The target was a hypervirulence-associated TUDOR domain-containing protein from Agaricomycetes, or possibly one domain of it.

Target sequence: MTHYKSGDKVEYRPIGGASDNVAHSTGEIVDVVEEENGEKKYAIKNDNTGKTANYMEMNIVKKI

Starting antibody Fv: VH: EVQLVQSGAEVKKPGESLKISCKGSGYSFTSYFLGWVRQMPGKGLEWMGIINPKNGLTRYSPSFQGQVTISADKSISTAYLQWSSLKASDTAMYYCARQTSTSPAFAFWGQGTLVTVSS VL: DIVMTQSPDSLAVSLGERATINCKSSQSVLHEVFDKYVLAWYQQKPGQPPKLLIYWASTRESGVPDRFSGSGSGTDFTLTISSLQAEDVAVYYCQQGLDTRLTFGQGTKVEIK

Folding the sequences together gives this model.
Amino acid sequence: MTHYKSGDKVEYRPIGGASDNVAHSTGEIVDVVEEENGEKKYAIKNDNTGKTANYMEMNIVKKI
Amino acid sequence: EVQLVQSGAEVKKPGESLKISCKGSGYSFTSYFLGWVRQMPGKGLEWMGIINPKNGLTRYSPSFQGQVTISADKSISTAYLQWSSLKASDTAMYYCARQTSTSPAFAFWGQGTLVTVSS
Amino acid sequence: DIVMTQSPDSLAVSLGERATINCKSSQSVLHEVFDKYVLAWYQQKPGQPPKLLIYWASTRESGVPDRFSGSGSGTDFTLTISSLQAEDVAVYYCQQGLDTRLTFGQGTKVEIK
Repeated sequence: MTHYKSGDKVEYRPIGGASDNVAHSTGEIVDVVEEENGEKKYAIKNDNTGKTANYMEMNIVKKI
Repeated sequence: EVQLVQSGAEVKKPGESLKISCKGSGYSFTSYFLGWVRQMPGKGLEWMGIINPKNGLTRYSPSFQGQVTISADKSISTAYLQWSSLKASDTAMYYCARQTSTSPAFAFWGQGTLVTVSS
Repeated sequence: DIVMTQSPDSLAVSLGERATINCKSSQSVLHEVFDKYVLAWYQQKPGQPPKLLIYWASTRESGVPDRFSGSGSGTDFTLTISSLQAEDVAVYYCQQGLDTRLTFGQGTKVEIK
């Protein structure tokens, strides 16, 4: 299992689908929030827009 | 043409195990998240969970966490929904559905699998 | 979880008249990167799987007739059928999908008056 943390630079899929035709984005994990059930949400700042949104591990492709 | 074809109807007794399937065709199976939706007789739609078939990672509705297992075998473009011990309250129609490439909405749906659990 | 509440639970509308279905979320469903609401509408006819009508709150899915439109912002969303047809008798569901955690509204049954 790959573990991601604040400061990691990642390639990720900001749309819920995992389509290779959906633009992958890159960004930095700026916060990790653990939900009540133990799942983690990753706040990722998008390299192109500078905007931050929450994503699940299933949206992250890899560290870069 | 995108198709999701589900396994056939099941009649089971409480306590039995069950694994139902959803085979995707007409698209790259690992490129899209796939979800499972329950509809109890005469009731509304309930999202159960979703899987990334590329890496097998899942997210479950809190109501279904620990109650079912969602998995996929990408070598045969097939997702699964599995119970270790069925209850009468699991009697329902079960749909698989695929998200779009441009939004998290479910654009493609399987035909449904009716599961009946009775003594 | 974000609770999706539809109103009314059922409505009866004369052929050719406007049907309006409301959906409220318990909190914002805005995707901050896309600046769009993660809100979809589905139609389900008896014995059939659901059919996607609207996504991103107001974008009509390909092949969906122009009489179906979605609107709304914040936590309040509306599906409108501008001129009800016989084939529009169905149950309609709203659905949010923020953070890869999806929830459906309870459904609204539309009937011919």

The site spanned a glycine-containing loop at R13 to D20, the charged strand residues E35, E39 and K41, and a stretch from N46 into the short helix around M58. Antibody residues are marked HC (heavy chain) or LC (light chain) and numbered sequentially along each chain; unmarked residues are the target's. All structures were modelled, and every effect on binding was computed from them rather than measured. Each mutant was built on the baseline, the best design up to that point.

## Mutant 1: LC V33L

LC V33, in CDR-L1, rested against K51. With leucine there, predicted binding improved on the starting design, and the mutant became the baseline. Leucine reached P14, N46 and T49 instead, while HC Y32 picked up A18. The longer side chain probably spanned the gap better.

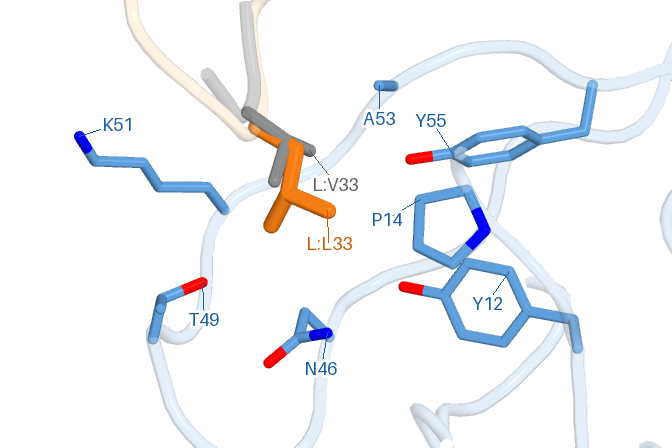
LC V33L near P14, N46, T49 and K51, with the old side chain gray, the new one orange and target residues blue. These views use one predicted model apiece and draw its polar contacts as dashes; the text goes by what most predictions agree on, which may be fewer bonds.

## Mutant 2: HC Y32H

HC Y32, in CDR-H1, lay against G17 and A18. Mutating it to histidine left predicted binding as it was, and the baseline stood. The smaller ring kept G17 but lost A18, suggesting that the latter contact mattered little.

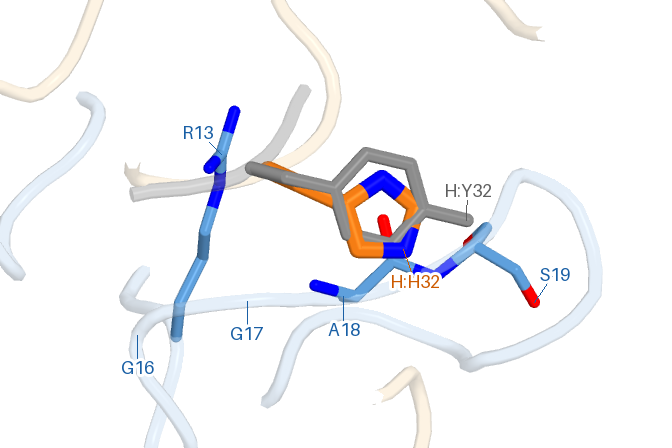
HC Y32H beside G17 and A18.

## Mutant 3: HC S31T

The backbone of HC S31 hydrogen-bonded to that of A18. When threonine was introduced, modelled binding held steady, so serine stayed. The bond survived, as backbone bonds often do. Threonine added packing against A18, but HC Y32 lost that contact and LC T100 lost its hydrogen bond to N59.

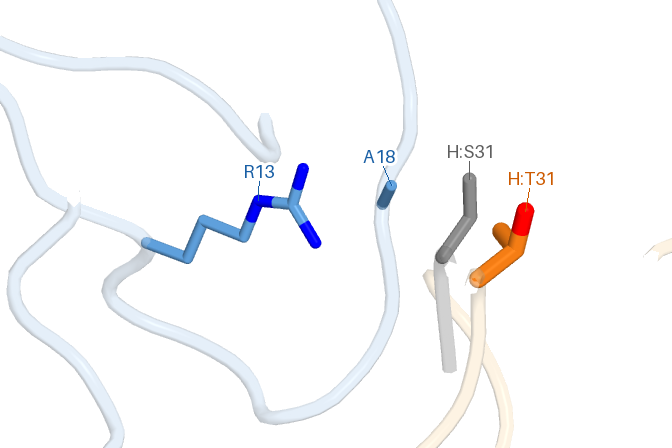
HC S31T with R13 and A18.

## Mutant 4: HC T58V and HC S101G

HC T58, in CDR-H2, grazed E39 and M58, while HC S101, in CDR-H3, skirted I15, G17, A18 and V22. The double mutant showed no predicted change from the baseline and was not kept. Both positions remained peripheral, which may explain the tolerance, although LC R101 lost its salt bridge to E39.

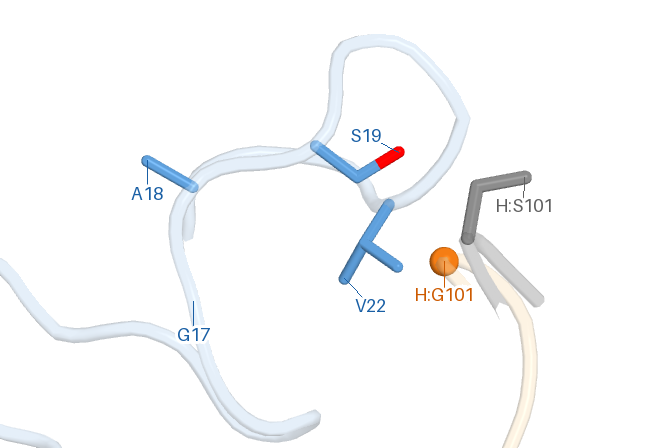
HC S101G near G17, A18, S19 and V22.

## Mutant 5: LC W56T

LC W56, in CDR-L2, only brushed I15. Replacing it with threonine weakened predicted binding, so tryptophan stayed. Threonine found no lasting contact, HC Y32 lost A18, and HC F33 lost its backbone hydrogen bond to G16. The large ring may have braced the antibody loops that held this part of the target.

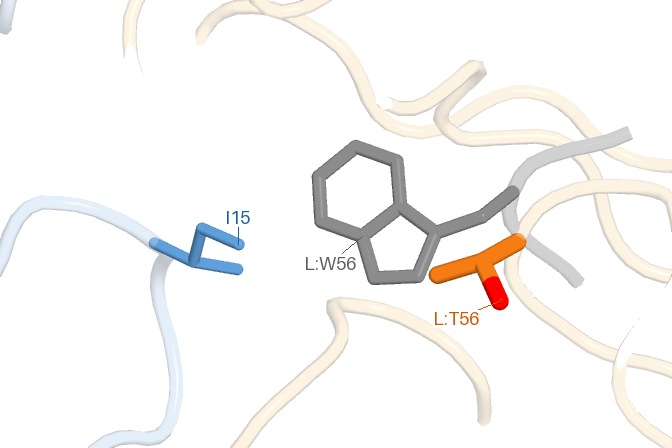
LC W56T beside I15.

## Mutant 6: LC E32K and LC D99E

LC E32 leaned on A53, and LC D99, in CDR-L3, formed a salt bridge with K41. With lysine and glutamate introduced, respectively, modelled binding tightened, and both entered the baseline. LC E99 kept the bridge and also packed against and hydrogen-bonded to N54, while LC K32 merely skimmed K51, T52 and A53. Glutamate's extra reach was a plausible cause, but neither mutation was tested alone.

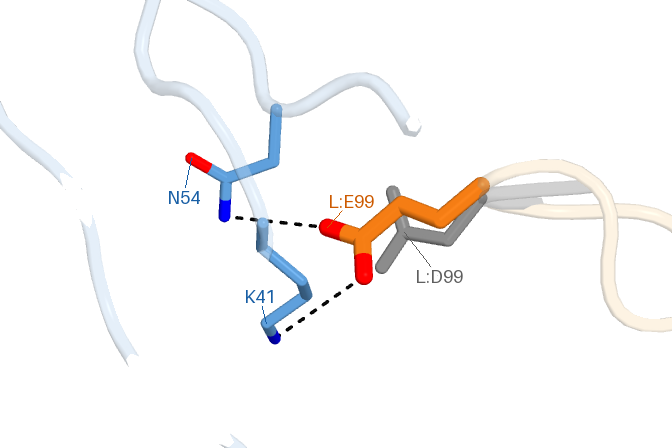
LC D99E with K41 and N54.

## Mutant 7: HC S101T

HC S101 sat at the fringe of G17, A18 and V22. With threonine there, computed binding was level with the baseline, which was retained. The new residue made only glancing contact with I15, A18 and S19, so its added methyl group apparently found nothing to fill.

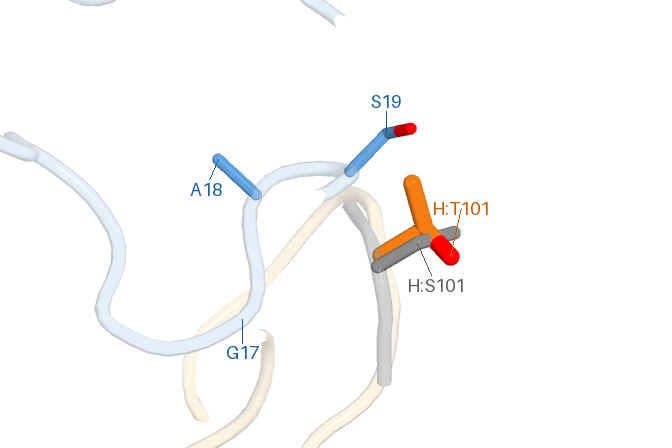
HC S101T near G17, A18 and S19.

## Mutant 8: LC T100R

LC T100, in CDR-L3, sat against M58 and hydrogen-bonded to N59. Mutation to arginine weakened predicted binding and was dropped. Arginine still met M58 but bonded to the I15 backbone instead of N59, and HC F33 also lost touch with N59. A compact polar residue seemed to fit better beside the helix.

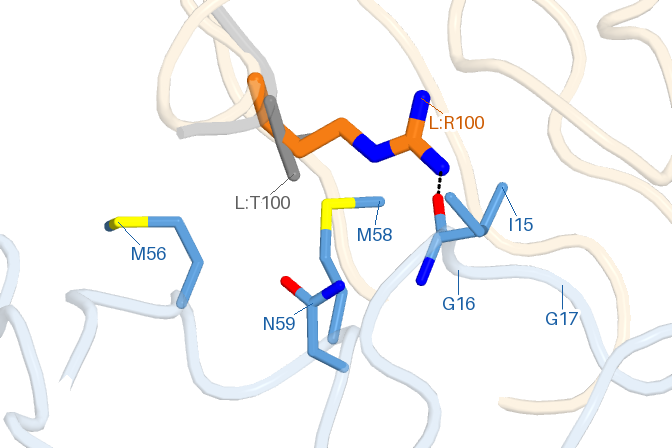
LC T100R among I15, M58 and N59.

## Mutant 9: HC R59K

HC R59, in CDR-H2, formed salt bridges with E35 and E39 and lay against M56. When lysine took its place, modelled binding loosened, so arginine stayed. Lysine kept those partners, but LC R101 lost its bridge to E39. Charge alone was apparently insufficient; arginine's broad, flat guanidinium group may have organized the shared network better.

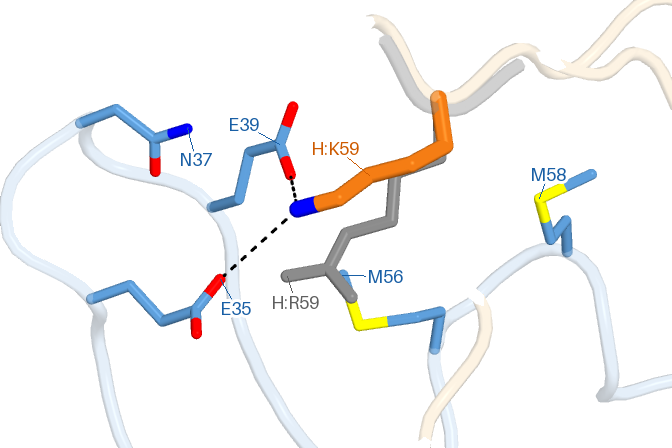
HC R59K facing E35, E39 and M56.

## Mutant 10: HC S101E

HC S101, still only loosely touching G17, A18 and V22, was changed to glutamate. The prediction was no change from the baseline, and the mutation was set aside. Glutamate just grazed I15 and S19, and its charge appeared to find no partner.

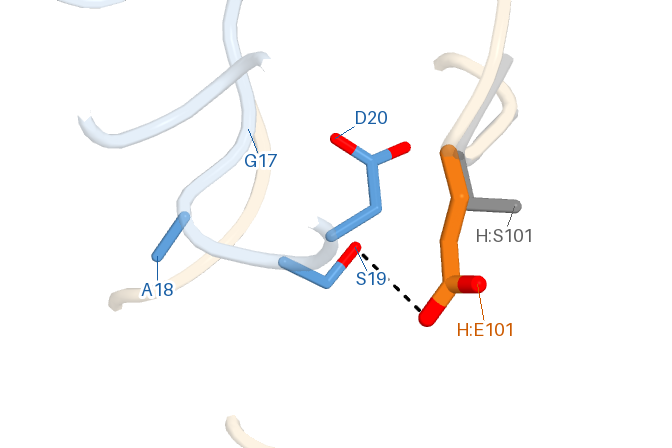
HC S101E alongside G17, A18, S19 and D20.

## Mutant 11: LC L33E

LC L33 nestled against P14, N46 and T49. Exchanging it for glutamate strengthened predicted binding, giving a new baseline. Glutamate hydrogen-bonded to Y12, N46 and Y55 and lay against N46 and K51. Its carboxylate probably satisfied hydroxyl and amide groups to which valine and leucine side chains could not bond, with the positive K51 favorably close.

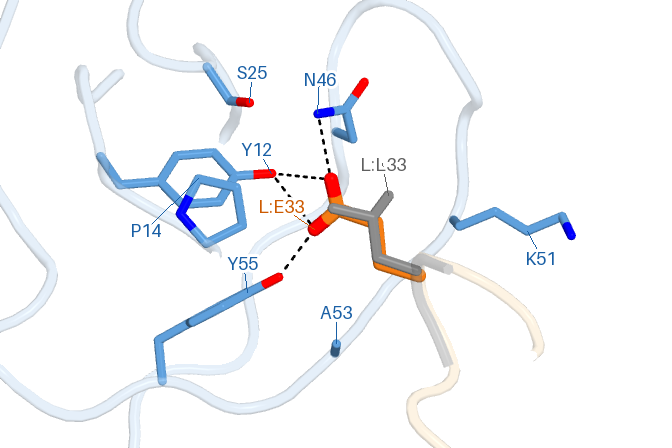
LC L33E among Y12, N46, K51 and Y55.

## Mutant 12: HC F33V and LC K32N

HC F33, in CDR-H1, contacted G16, M58 and N59 and shared a backbone hydrogen bond with G16; LC K32 skimmed K51 to A53. With both mutations in place, modelled binding was looser, and neither was kept. HC V33 scarcely reached G16, while LC N32 settled against A53. HC S31 also lost its backbone hydrogen bond with R13, and LC T100 lost M58. Removal of the ring between loop and helix was the likelier cause, though it was not isolated.

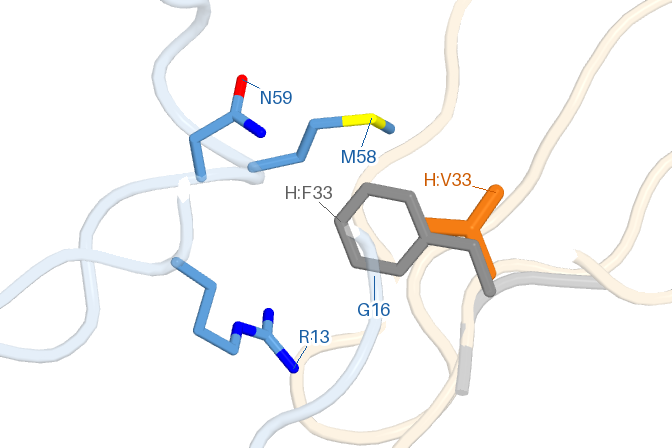
HC F33V with G16, M58 and N59.

## Mutant 13: HC T100V and LC E99I

HC T100, in CDR-H3, lightly touched I15 and G17, while LC E99 bonded to K41 and N54. The double mutant was a predicted regression from the baseline and was discarded. HC V100 remained marginal. LC I99 lay against N54, Y55 and M56 but gave up the salt bridge and hydrogen bond. That trade could explain the decline, although the heavy-chain mutation may have contributed.

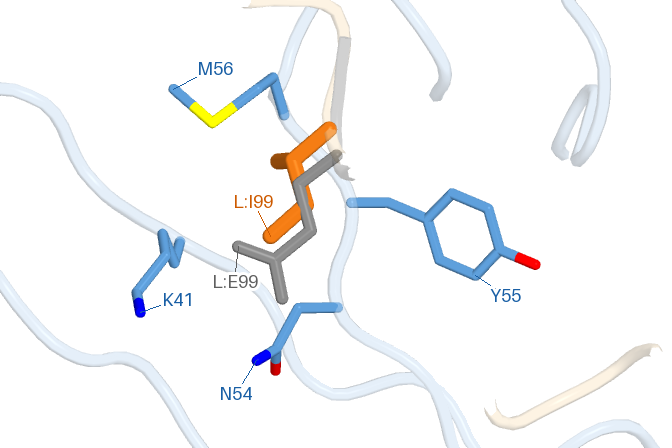
LC E99I near K41, N54, Y55 and M56.

## Mutant 14: HC S103I and LC K32Q

HC S103, in CDR-H3, brushed I15, and LC K32 bordered K51 to A53. Together the mutations left predicted binding unchanged, so the baseline stood. Both new residues stayed at the margin. Elsewhere, HC F33, HC Q99 and HC P104 gained contacts along I15 to G17, while HC S31, HC Y32 and LC T100 lost contacts with R13, G17 and M58, respectively. These shifts may have cancelled out.

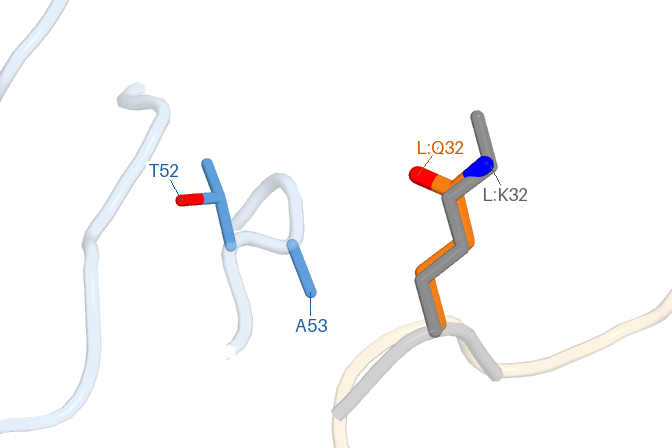
LC K32Q beside T52 and A53.

## Mutant 15: LC E33F

LC E33 held hydrogen bonds to Y12, N46 and Y55. Introducing phenylalanine gave looser modelled binding, so glutamate stayed. The ring rested on P14 and N46 without those bonds, and the backbone hydrogen bonds from HC S31 to R13 and HC F33 to G16 disappeared. Hydrophobic bulk seemed a poor substitute for polar pairing here.

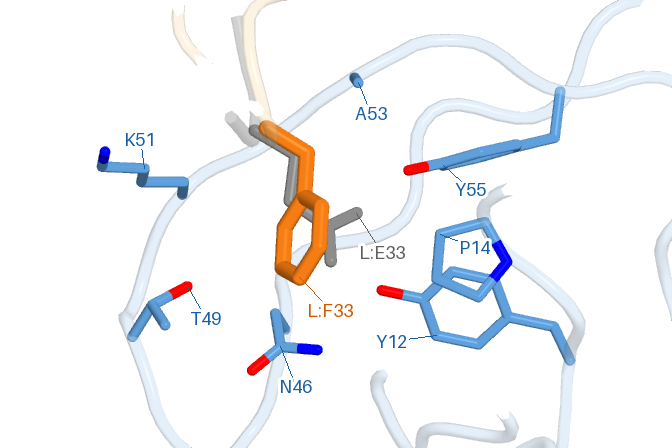
LC E33F among Y12, P14, N46 and Y55.

## Mutant 16: HC Y32M and HC T100A

HC Y32 covered G17 and A18, and HC T100 grazed I15 and G17. With methionine and alanine in their places, computed binding roughly matched the baseline, which was kept. HC M32 only skimmed G16 and G17, and HC A100 just reached I15, suggesting that neither original side chain was essential.

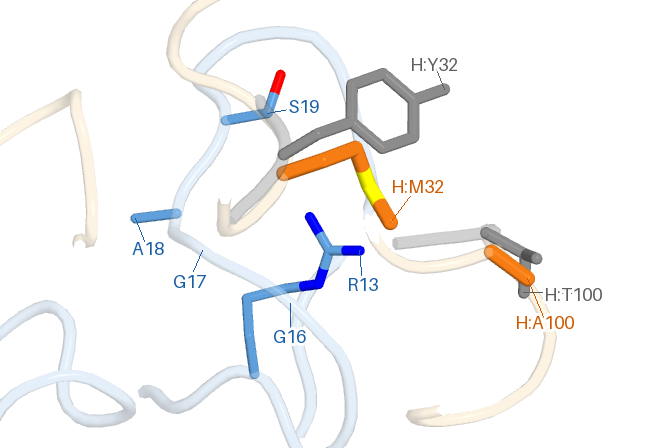
HC Y32M and HC T100A near G16, G17 and A18.

## What the predictions favored

The best design was mutant 11, predicted to bind far better than the start. It carried LC E32K, LC V33E and LC D99E, with the heavy chain unchanged.

Final sequence: VH: EVQLVQSGAEVKKPGESLKISCKGSGYSFTSYFLGWVRQMPGKGLEWMGIINPKNGLTRYSPSFQGQVTISADKSISTAYLQWSSLKASDTAMYYCARQTSTSPAFAFWGQGTLVTVSS VL: DIVMTQSPDSLAVSLGERATINCKSSQSVLHKEFDKYVLAWYQQKPGQPPKLLIYWASTRESGVPDRFSGSGSGTDFTLTISSLQAEDVAVYYCQQGLETRLTFGQGTKVEIK

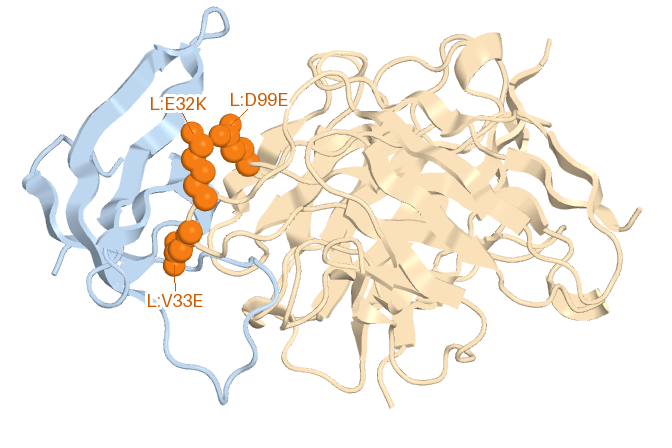
The final complex, with the target pale blue, the antibody pale orange and side chains that differ from the start as orange spheres.

The predictions favored polar side chains long enough to reach their partners. The clearest case was LC 33, facing Y12, N46 and Y55, where leucine beat valine and glutamate beat both leucine and phenylalanine. Glutamate also appeared to suit LC 99, against K41 and N54, though that evidence came from double mutants. HC R59 and LC R101 supplied arginines to E35 and E39, and LC D35 paired with K51.

Around M58, the preferred model combined aromatic HC F33, aliphatic HC I50 and HC L57, and small polar HC N52 and LC T100. The rings of LC H31 and LC F34 covered Y55 and the P14–I15 stretch, respectively. HC 31, 32, 58, 100, 101 and 103 and LC 32 each tolerated some change without predicted gain.

The predictions argued against lysine at HC 59, arginine at LC 100, and shrinking LC W56 to threonine despite its slight direct contact. Less certainly, they also argued against removing the ring at HC 33 or trading the acid at LC 99 for a hydrophobic side chain.